The target was a DUF2835 domain-containing protein from unclassified Gammaproteobacteria.

Target sequence: MPRKFKFNLKLSAEKVQHIYGGQARYILVYTDDGISLQLPASNFRQYVTERGIHGQFEVEIDDKNKLISLRII

Starting nanobody binder, numbered sequentially along the chain: QVQLQESGGGLVQAGGSLRLSCAASGRTLSSLGVGWFRQAPGKEREFVTAITTSGDVTNYADSVKGRFTISRDNAKNTAYLQMNSLKPEDTAVYYCAGHRPNKSSIINPWEYWGQGTQVTVSS

Backbone model:
Amino acid sequence: MPRKFKFNLKLSAEKVQHIYGGQARYILVYTDDGISLQLPASNFRQYVTERGIHGQFEVEIDDKNKLISLRII
Amino acid sequence: QVQLQESGGGLVQAGGSLRLSCAASGRTLSSLGVGWFRQAPGKEREFVTAITTSGDVTNYADSVKGRFTISRDNAKNTAYLQMNSLKPEDTAVYYCAGHRPNKSSIINPWEYWGQGTQVTVSS
Repeated sequence: MPRKFKFNLKLSAEKVQHIYGGQARYILVYTDDGISLQLPASNFRQYVTERGIHGQFEVEIDDKNKLISLRII
Repeated sequence: QVQLQESGGGLVQAGGSLRLSCAASGRTLSSLGVGWFRQAPGKEREFVTAITTSGDVTNYADSVKGRFTISRDNAKNTAYLQMNSLKPEDTAVYYCAGHRPNKSSIINPWEYWGQGTQVTVSS
């Protein structure tokens, strides 16, 4: 049964450049209910702006702990 | 292996401020993501906030946004929770927790926990 989590993310443009310009493949986030998630950085690319990455997100993970979807809400 | 110890709790008047500390012993705090949780009497433990090893990513529970700030000082092997504009509803035992980042797994569970520090906010 898939699980859904919500989290806020607020990364400055400088930090986003460091993530995508460096060797990091993942962004570590903490959900509203306190779960730590290591999510692929590529899944956030469409949400990158001049200010970095800002927003409330919903993530869905299957019962084998694989990412199903990530979207801004 | 890693031991976490909270301090800085106590009794404070509504509107006041406290700073909680989470000191690590054993291995260094710099290798851990750090979180703060709290548990009020008769309620389940709830997430308050957390900070990554690099200090770049934080999230705050809606009830504390704008009032609480997490930080870390890896040189002192300590993380902090600055609590401003405290309300009676903030009364709880506050726990710090730590986790190792694990690139092989999406979910990285909280592995290390302190014993908690009591915060009581009087009206």

All structures and binding outcomes here came from computation, not experiment.

## Trial 1: G55A

Gly55, in the binder's CDR2, only grazed target Lys15. G55A brought no predicted change in binding from the parent, the best design so far, and was not kept. Alanine also just grazed Lys15, so the added methyl apparently found little to do.

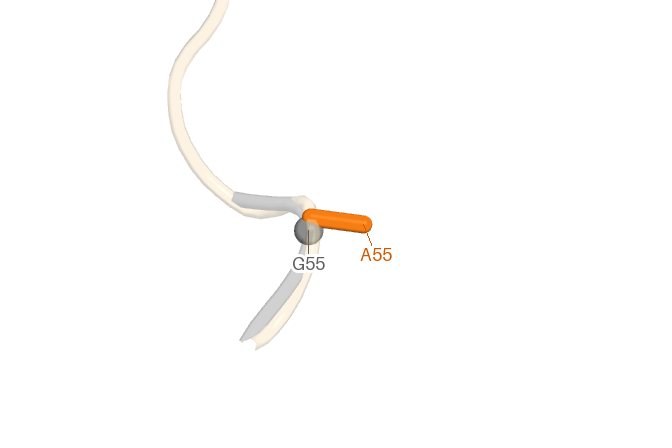
G55A, with no target residue near enough to draw; close-ups show old side chains in gray, new ones in orange and target residues in blue. Here and below, any dashes link polar atoms that lie close in one sampled model; some don't hold up in repeat predictions, and the text doesn't count them.

## Trial 2: V57F

Val57 in CDR2 rested against target Leu9 and Leu11. Against the parent, V57F was predicted to make a far poorer binder and was dropped. No reliable complex could be modelled. The site is hydrophobic, but a phenyl ring was probably too large for it.

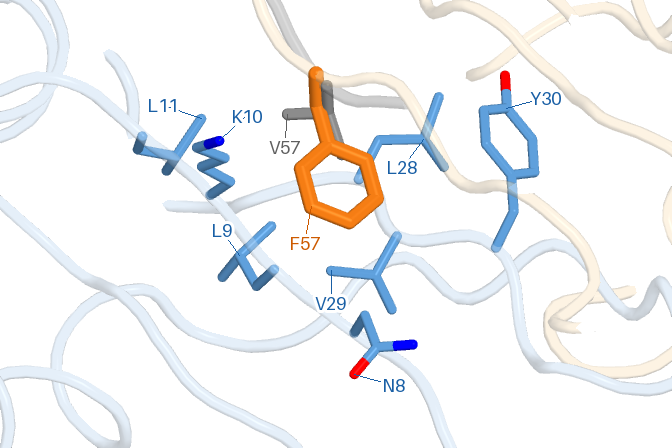
V57F laid onto the parent's pose, near target Leu9, Leu11 and Tyr30.

## Trial 3: D56Q

Asp56 in CDR2 lay against target Lys15 and formed a salt bridge with it. For predicted binding, D56Q was detrimental, and the parent stayed. Glutamine touched target Leu11 and hydrogen-bonded to the Lys10 backbone, which apparently did not make up for leaving Lys15.

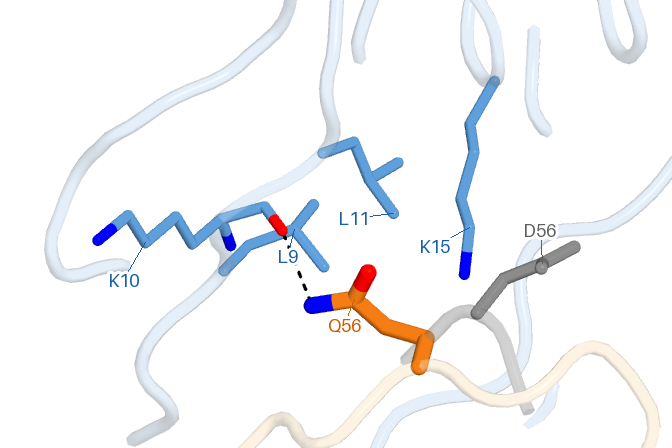
D56Q with target Lys10, Leu11 and Lys15.

## Trial 4: N59L

Asn59 in CDR2 hydrogen-bonded to target Asp32 and the Tyr30 backbone. N59L was a large predicted regression and was discarded. The variant had no dependable pose. Leucine is close to asparagine in size, but its side chain cannot hydrogen-bond, which likely left polar target groups unpartnered.

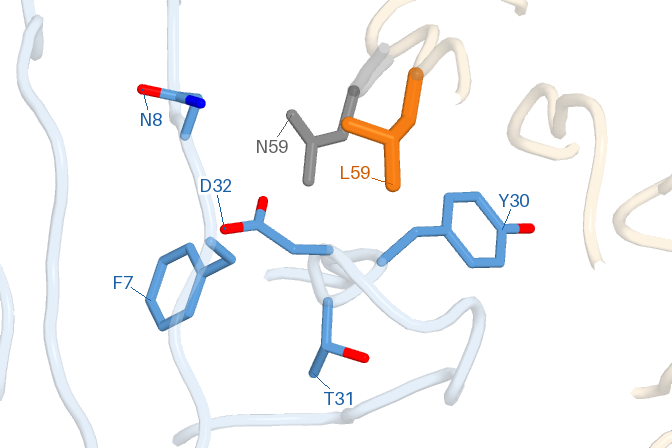
N59L with target Tyr30, Thr31 and Asp32.

## Trial 5: N59P

N59P replaced the same asparagine, the partner of target Tyr30 and Asp32. It was predicted to leave a poorer binder than the parent and was set aside. Proline leaned on Tyr30 but made neither hydrogen bond, the probable cost of having no donor in its side chain or backbone.

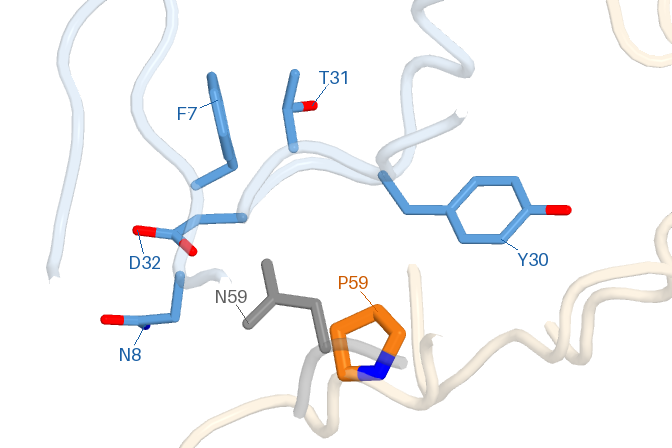
N59P with target Tyr30, Thr31 and Asp32.

## Trial 6: N102Y

Asn102 in CDR3 brushed target Gln38. For predicted binding, N102Y was neutral, so the parent stood. Tyr102 hydrogen-bonded to Gln38 through its backbone, and contacts shifted elsewhere, but the ring itself seemed to contribute little.

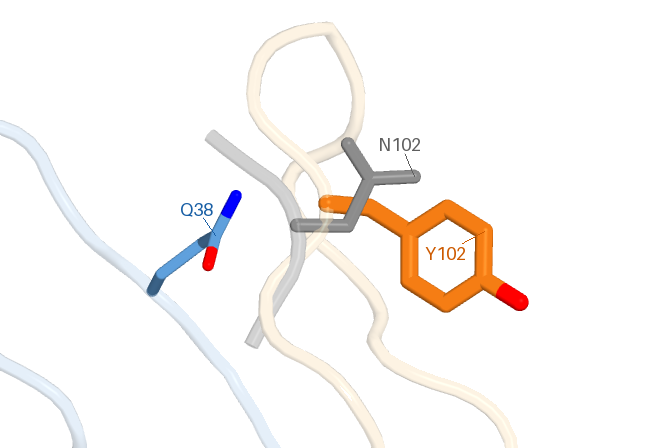
N102Y with target Gln38.

## Trial 7: D56E

D56E lengthened the binder side chain that formed the salt bridge with target Lys15. The computed result was essentially no change, and the parent was retained. Glutamate preserved the bridge and also reached target Leu11. Staying in contact with Lys15 probably explained the tolerance.

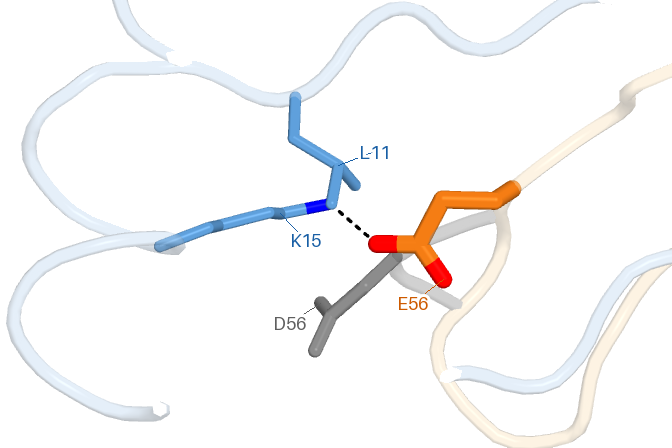
D56E with target Leu11 and Lys15.

## Trial 8: H99Y

His99 in CDR3 sat against target Leu28, Tyr30 and Ser36 and hydrogen-bonded to Tyr30. Against the parent, H99Y was predicted to bind far more weakly and was rejected. No credible binding mode emerged, suggesting that a larger ring could not fit this close-packed spot.

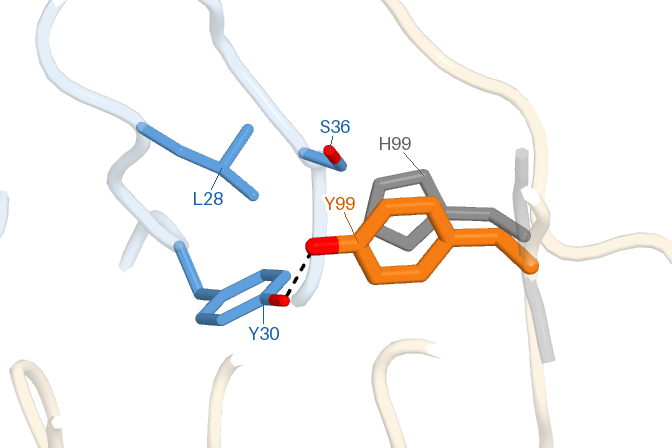
H99Y with target Leu28, Tyr30 and Ser36.

## Trial 9: A50L

Ala50 in CDR2 pressed against target Tyr30. For predicted binding, A50L was strongly detrimental and was dropped. The variant could not be placed reliably on the target. Where a methyl already reached the tyrosine, leucine presumably had no room.

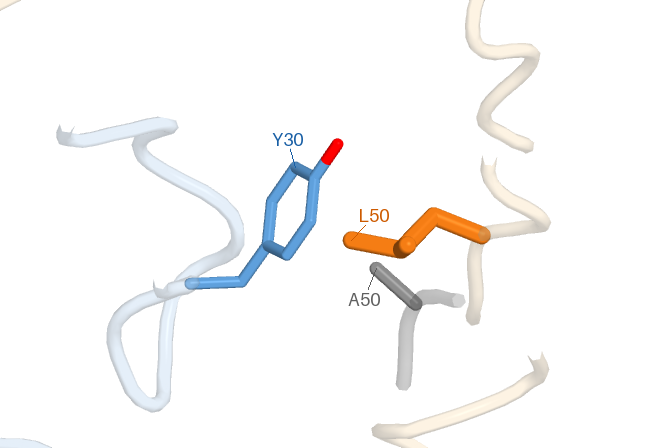
A50L with target Tyr30.

## Trial 10: T52S

Thr52 in CDR2 contacted target Leu28 and Tyr30. T52S made no appreciable difference to predicted binding and was not adopted. Serine only skimmed both residues, so the contacts of the threonine methyl seemed dispensable.

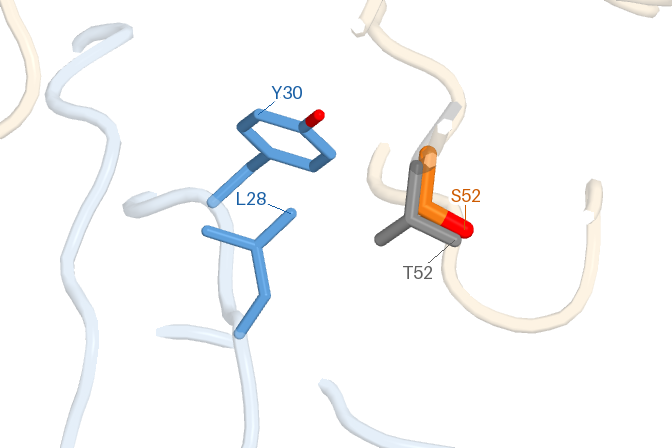
T52S with target Leu28 and Tyr30.

## Trial 11: I106R

Ile106 in CDR3 nestled against target Leu37, Lys66 and Leu67, while its backbone paired with that of Gln38. I106R was predicted to make a better binder and became the new parent.

Arginine kept the backbone pairing, lay against target Ile61 and Asn65, and added hydrogen bonds to the backbones of Gln38 and Asn65. Binder Ile107 also met target Ile35. A long side chain tipped with hydrogen-bond donors can reach backbone carbonyls that isoleucine cannot satisfy, which plausibly explained the gain.

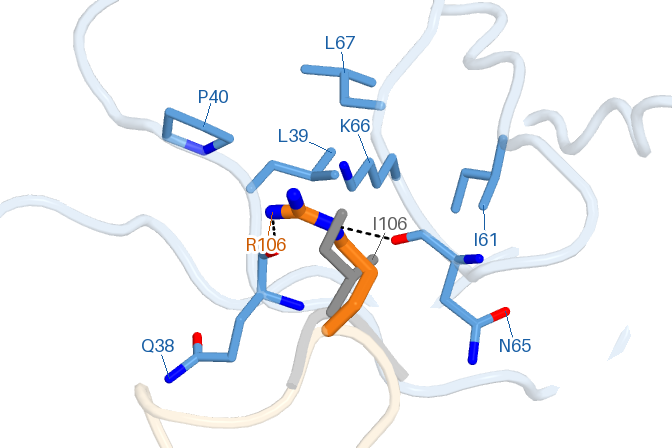
I106R with target Gln38, Ile61, Asn65, Lys66 and Leu67.

## Trial 12: N59S

In the new parent, Asn59 touched target Tyr30 and still hydrogen-bonded to its backbone and to Asp32. For predicted binding, N59S was detrimental and was not kept. Serine maintained the Tyr30 contacts but lost the Asp32 bond, probably because it was too short.

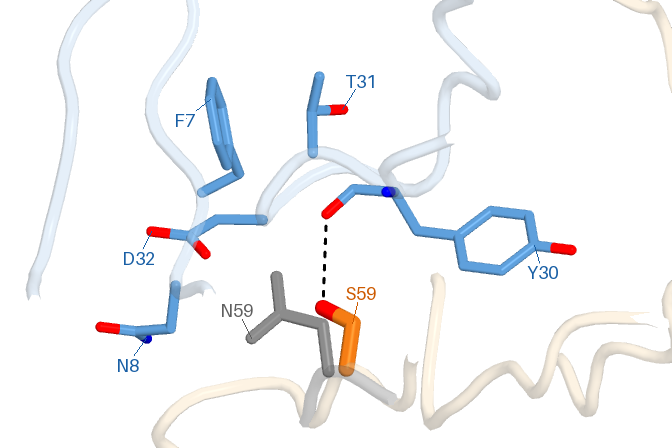
N59S with target Tyr30, Thr31 and Asp32.

## Trial 13: T53P

Thr53 in CDR2 had no lasting contact with the target. T53P was a predicted improvement and was carried forward with I106R as the parent.

Proline itself only grazed target Leu28, but in CDR3, Pro101 now settled against Leu28 and Asn108 hydrogen-bonded to target Gln38. The benefit was probably indirect: proline restricts the backbone and may have steadied the loops in a favorable shape.

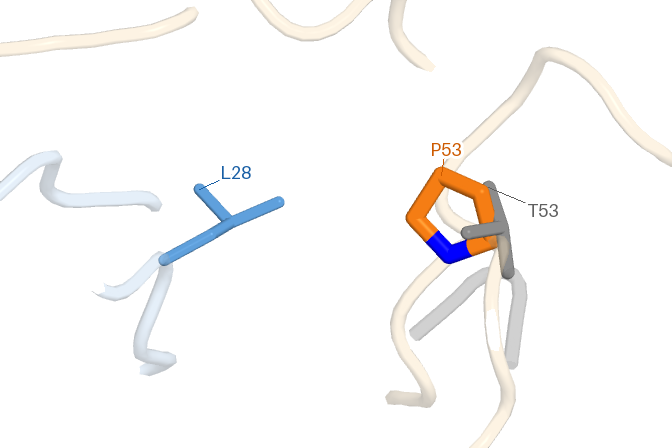
T53P with target Leu28.

## Trial 14: S105F

Ser105 in CDR3 made glancing contact with target Gln38. Against the parent, S105F was predicted to leave a poorer binder and was discarded.

Phenylalanine spread across target Gln38, Leu39, Pro40, Asn65, Lys66 and Leu67. However, binder Pro101 left target Leu28, and binder Lys103 left target Tyr26. Accommodating the ring may have displaced CDR3, costing more than the new contacts returned.

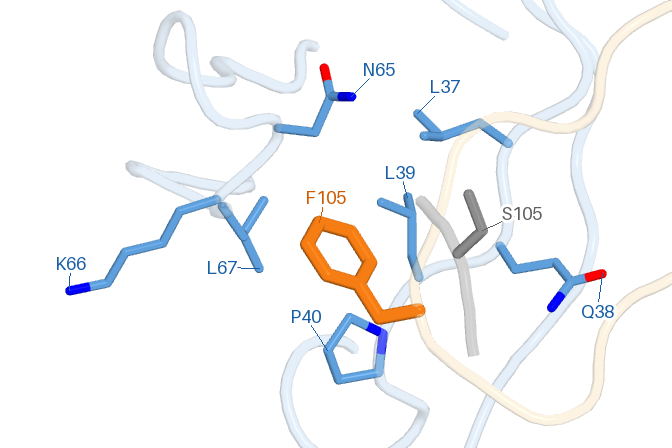
S105F, with the parent laid onto the new pose, near target Gln38, Pro40 and Asn65 to Leu67.

## Trial 15: R106D

Binder Arg106 lay along target Asn65 and hydrogen-bonded to the Gln38 and Asn65 backbones. For predicted binding, R106D was detrimental, so arginine stayed.

Aspartate retained the backbone pairing with Gln38 and bonded to Asn65, but a short carboxylate cannot donate to backbone carbonyls, a likely reason for the decline. Binder Pro101 and Lys103 again lost their target contacts.

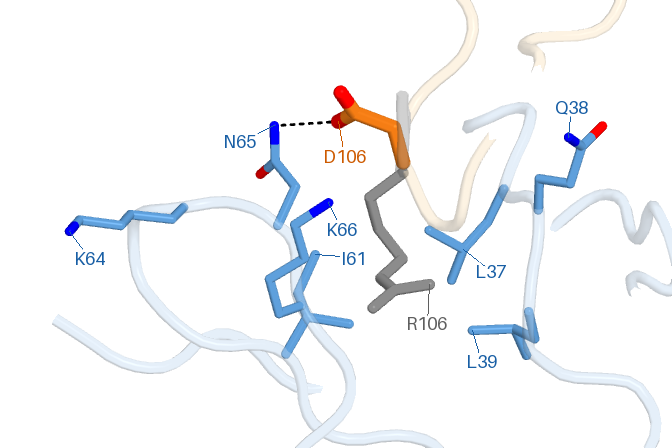
R106D with target Gln38, Lys64, Asn65 and Lys66.

## Trial 16: D56L

D56L removed the charge from the binder residue paired with target Lys15. Predicted binding showed no real change, and the parent remained. Leucine lay against target Lys15 and His18, while binder Val57 slipped off target Leu9.

The salt bridge was therefore replaceable, perhaps because lysine's hydrocarbon stem also offers a nonpolar surface. Aspartate, glutamate and leucine all touched Lys15, whereas glutamine had not.

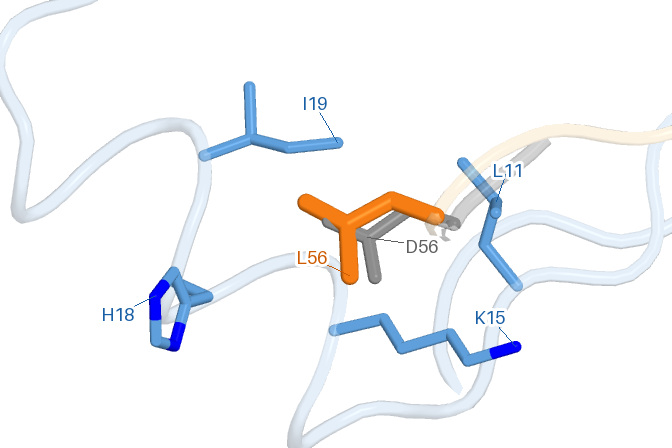
D56L with target Leu11, Lys15, His18 and Ile19.

## Trial 17: V34I

Val34 in CDR1 was only marginally in contact with target Tyr30. V34I was predicted to leave binding much as it was and was not adopted. Isoleucine engaged Tyr30 no further, so the position was probably too remote for the extra carbon to matter.

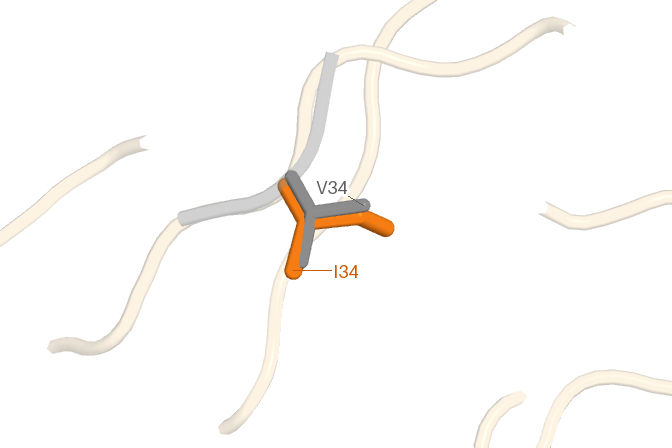
V34I, with no target residue near enough to draw.

## Trial 18: N59Q

Binder Asn59 now touched target Phe7 and Tyr30 and hydrogen-bonded to Asp32 and the Asn8 and Tyr30 backbones. For predicted binding, N59Q was detrimental and was dropped.

Glutamine kept the Tyr30 bond and lay against Tyr30, Thr31 and Asp32, but lost the bonds to Asn8 and Asp32. The amide apparently had to sit at asparagine's exact reach.

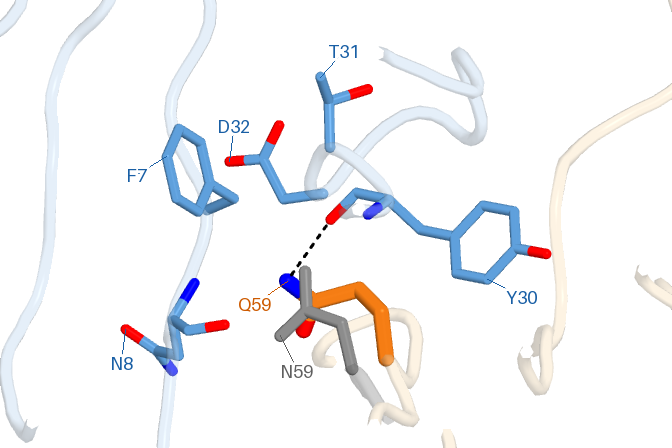
N59Q with target Phe7, Asn8, Tyr30 and Asp32.

## Trial 19: H99N

Binder His99 still rested on target Leu28 and Tyr30, with a hydrogen bond to Tyr30. H99N was a large predicted regression, and the parent stood.

Asparagine hydrogen-bonded to target Tyr30 and Ser36 but lost the ring's packing. With tyrosine also disfavored, the site seemed to need a compact ring as well as a polar group.

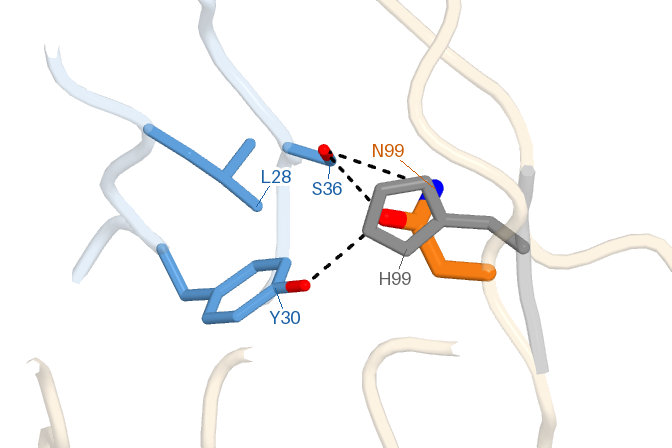
H99N with target Leu28, Tyr30 and Ser36.

## What the target wants

The best design carried T53P and I106R and was predicted to bind far better than the starting nanobody.

Final sequence: QVQLQESGGGLVQAGGSLRLSCAASGRTLSSLGVGWFRQAPGKEREFVTAITPSGDVTNYADSVKGRFTISRDNAKNTAYLQMNSLKPEDTAVYYCAGHRPNKSSRINPWEYWGQGTQVTVSS

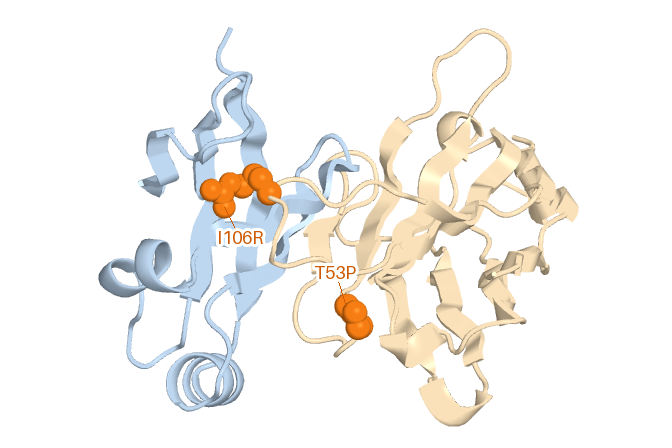
The final complex, with the target pale blue, the binder pale orange and the changed side chains as orange spheres.

The predictions favored a close fit around target Tyr30 and Leu28: a small residue at binder position 50, histidine at 99, and threonine or serine at 52. Binder Trp110, never varied, also lay against Tyr30. Asparagine was preferred at 59, where it linked target Asn8, Tyr30 and Asp32; no replacement was seen to keep the Asp32 bond.

In CDR3, the backbones of residues 106 and 108 paired with target Gln38 and Ser36, and the models favored a long hydrogen-bond donor, arginine, at 106. In CDR2 they favored proline at 53, compact valine at 57 beside target Leu9, and an acidic or aliphatic side chain at 56 that stayed on target Lys15.

The changes tried at 34, 55 and 102 offered no predicted gain. The predictions argued against added bulk at 50, 57, 99 and 105, removing the ring at 99, replacing Asn59, glutamine at 56 and aspartate at 106.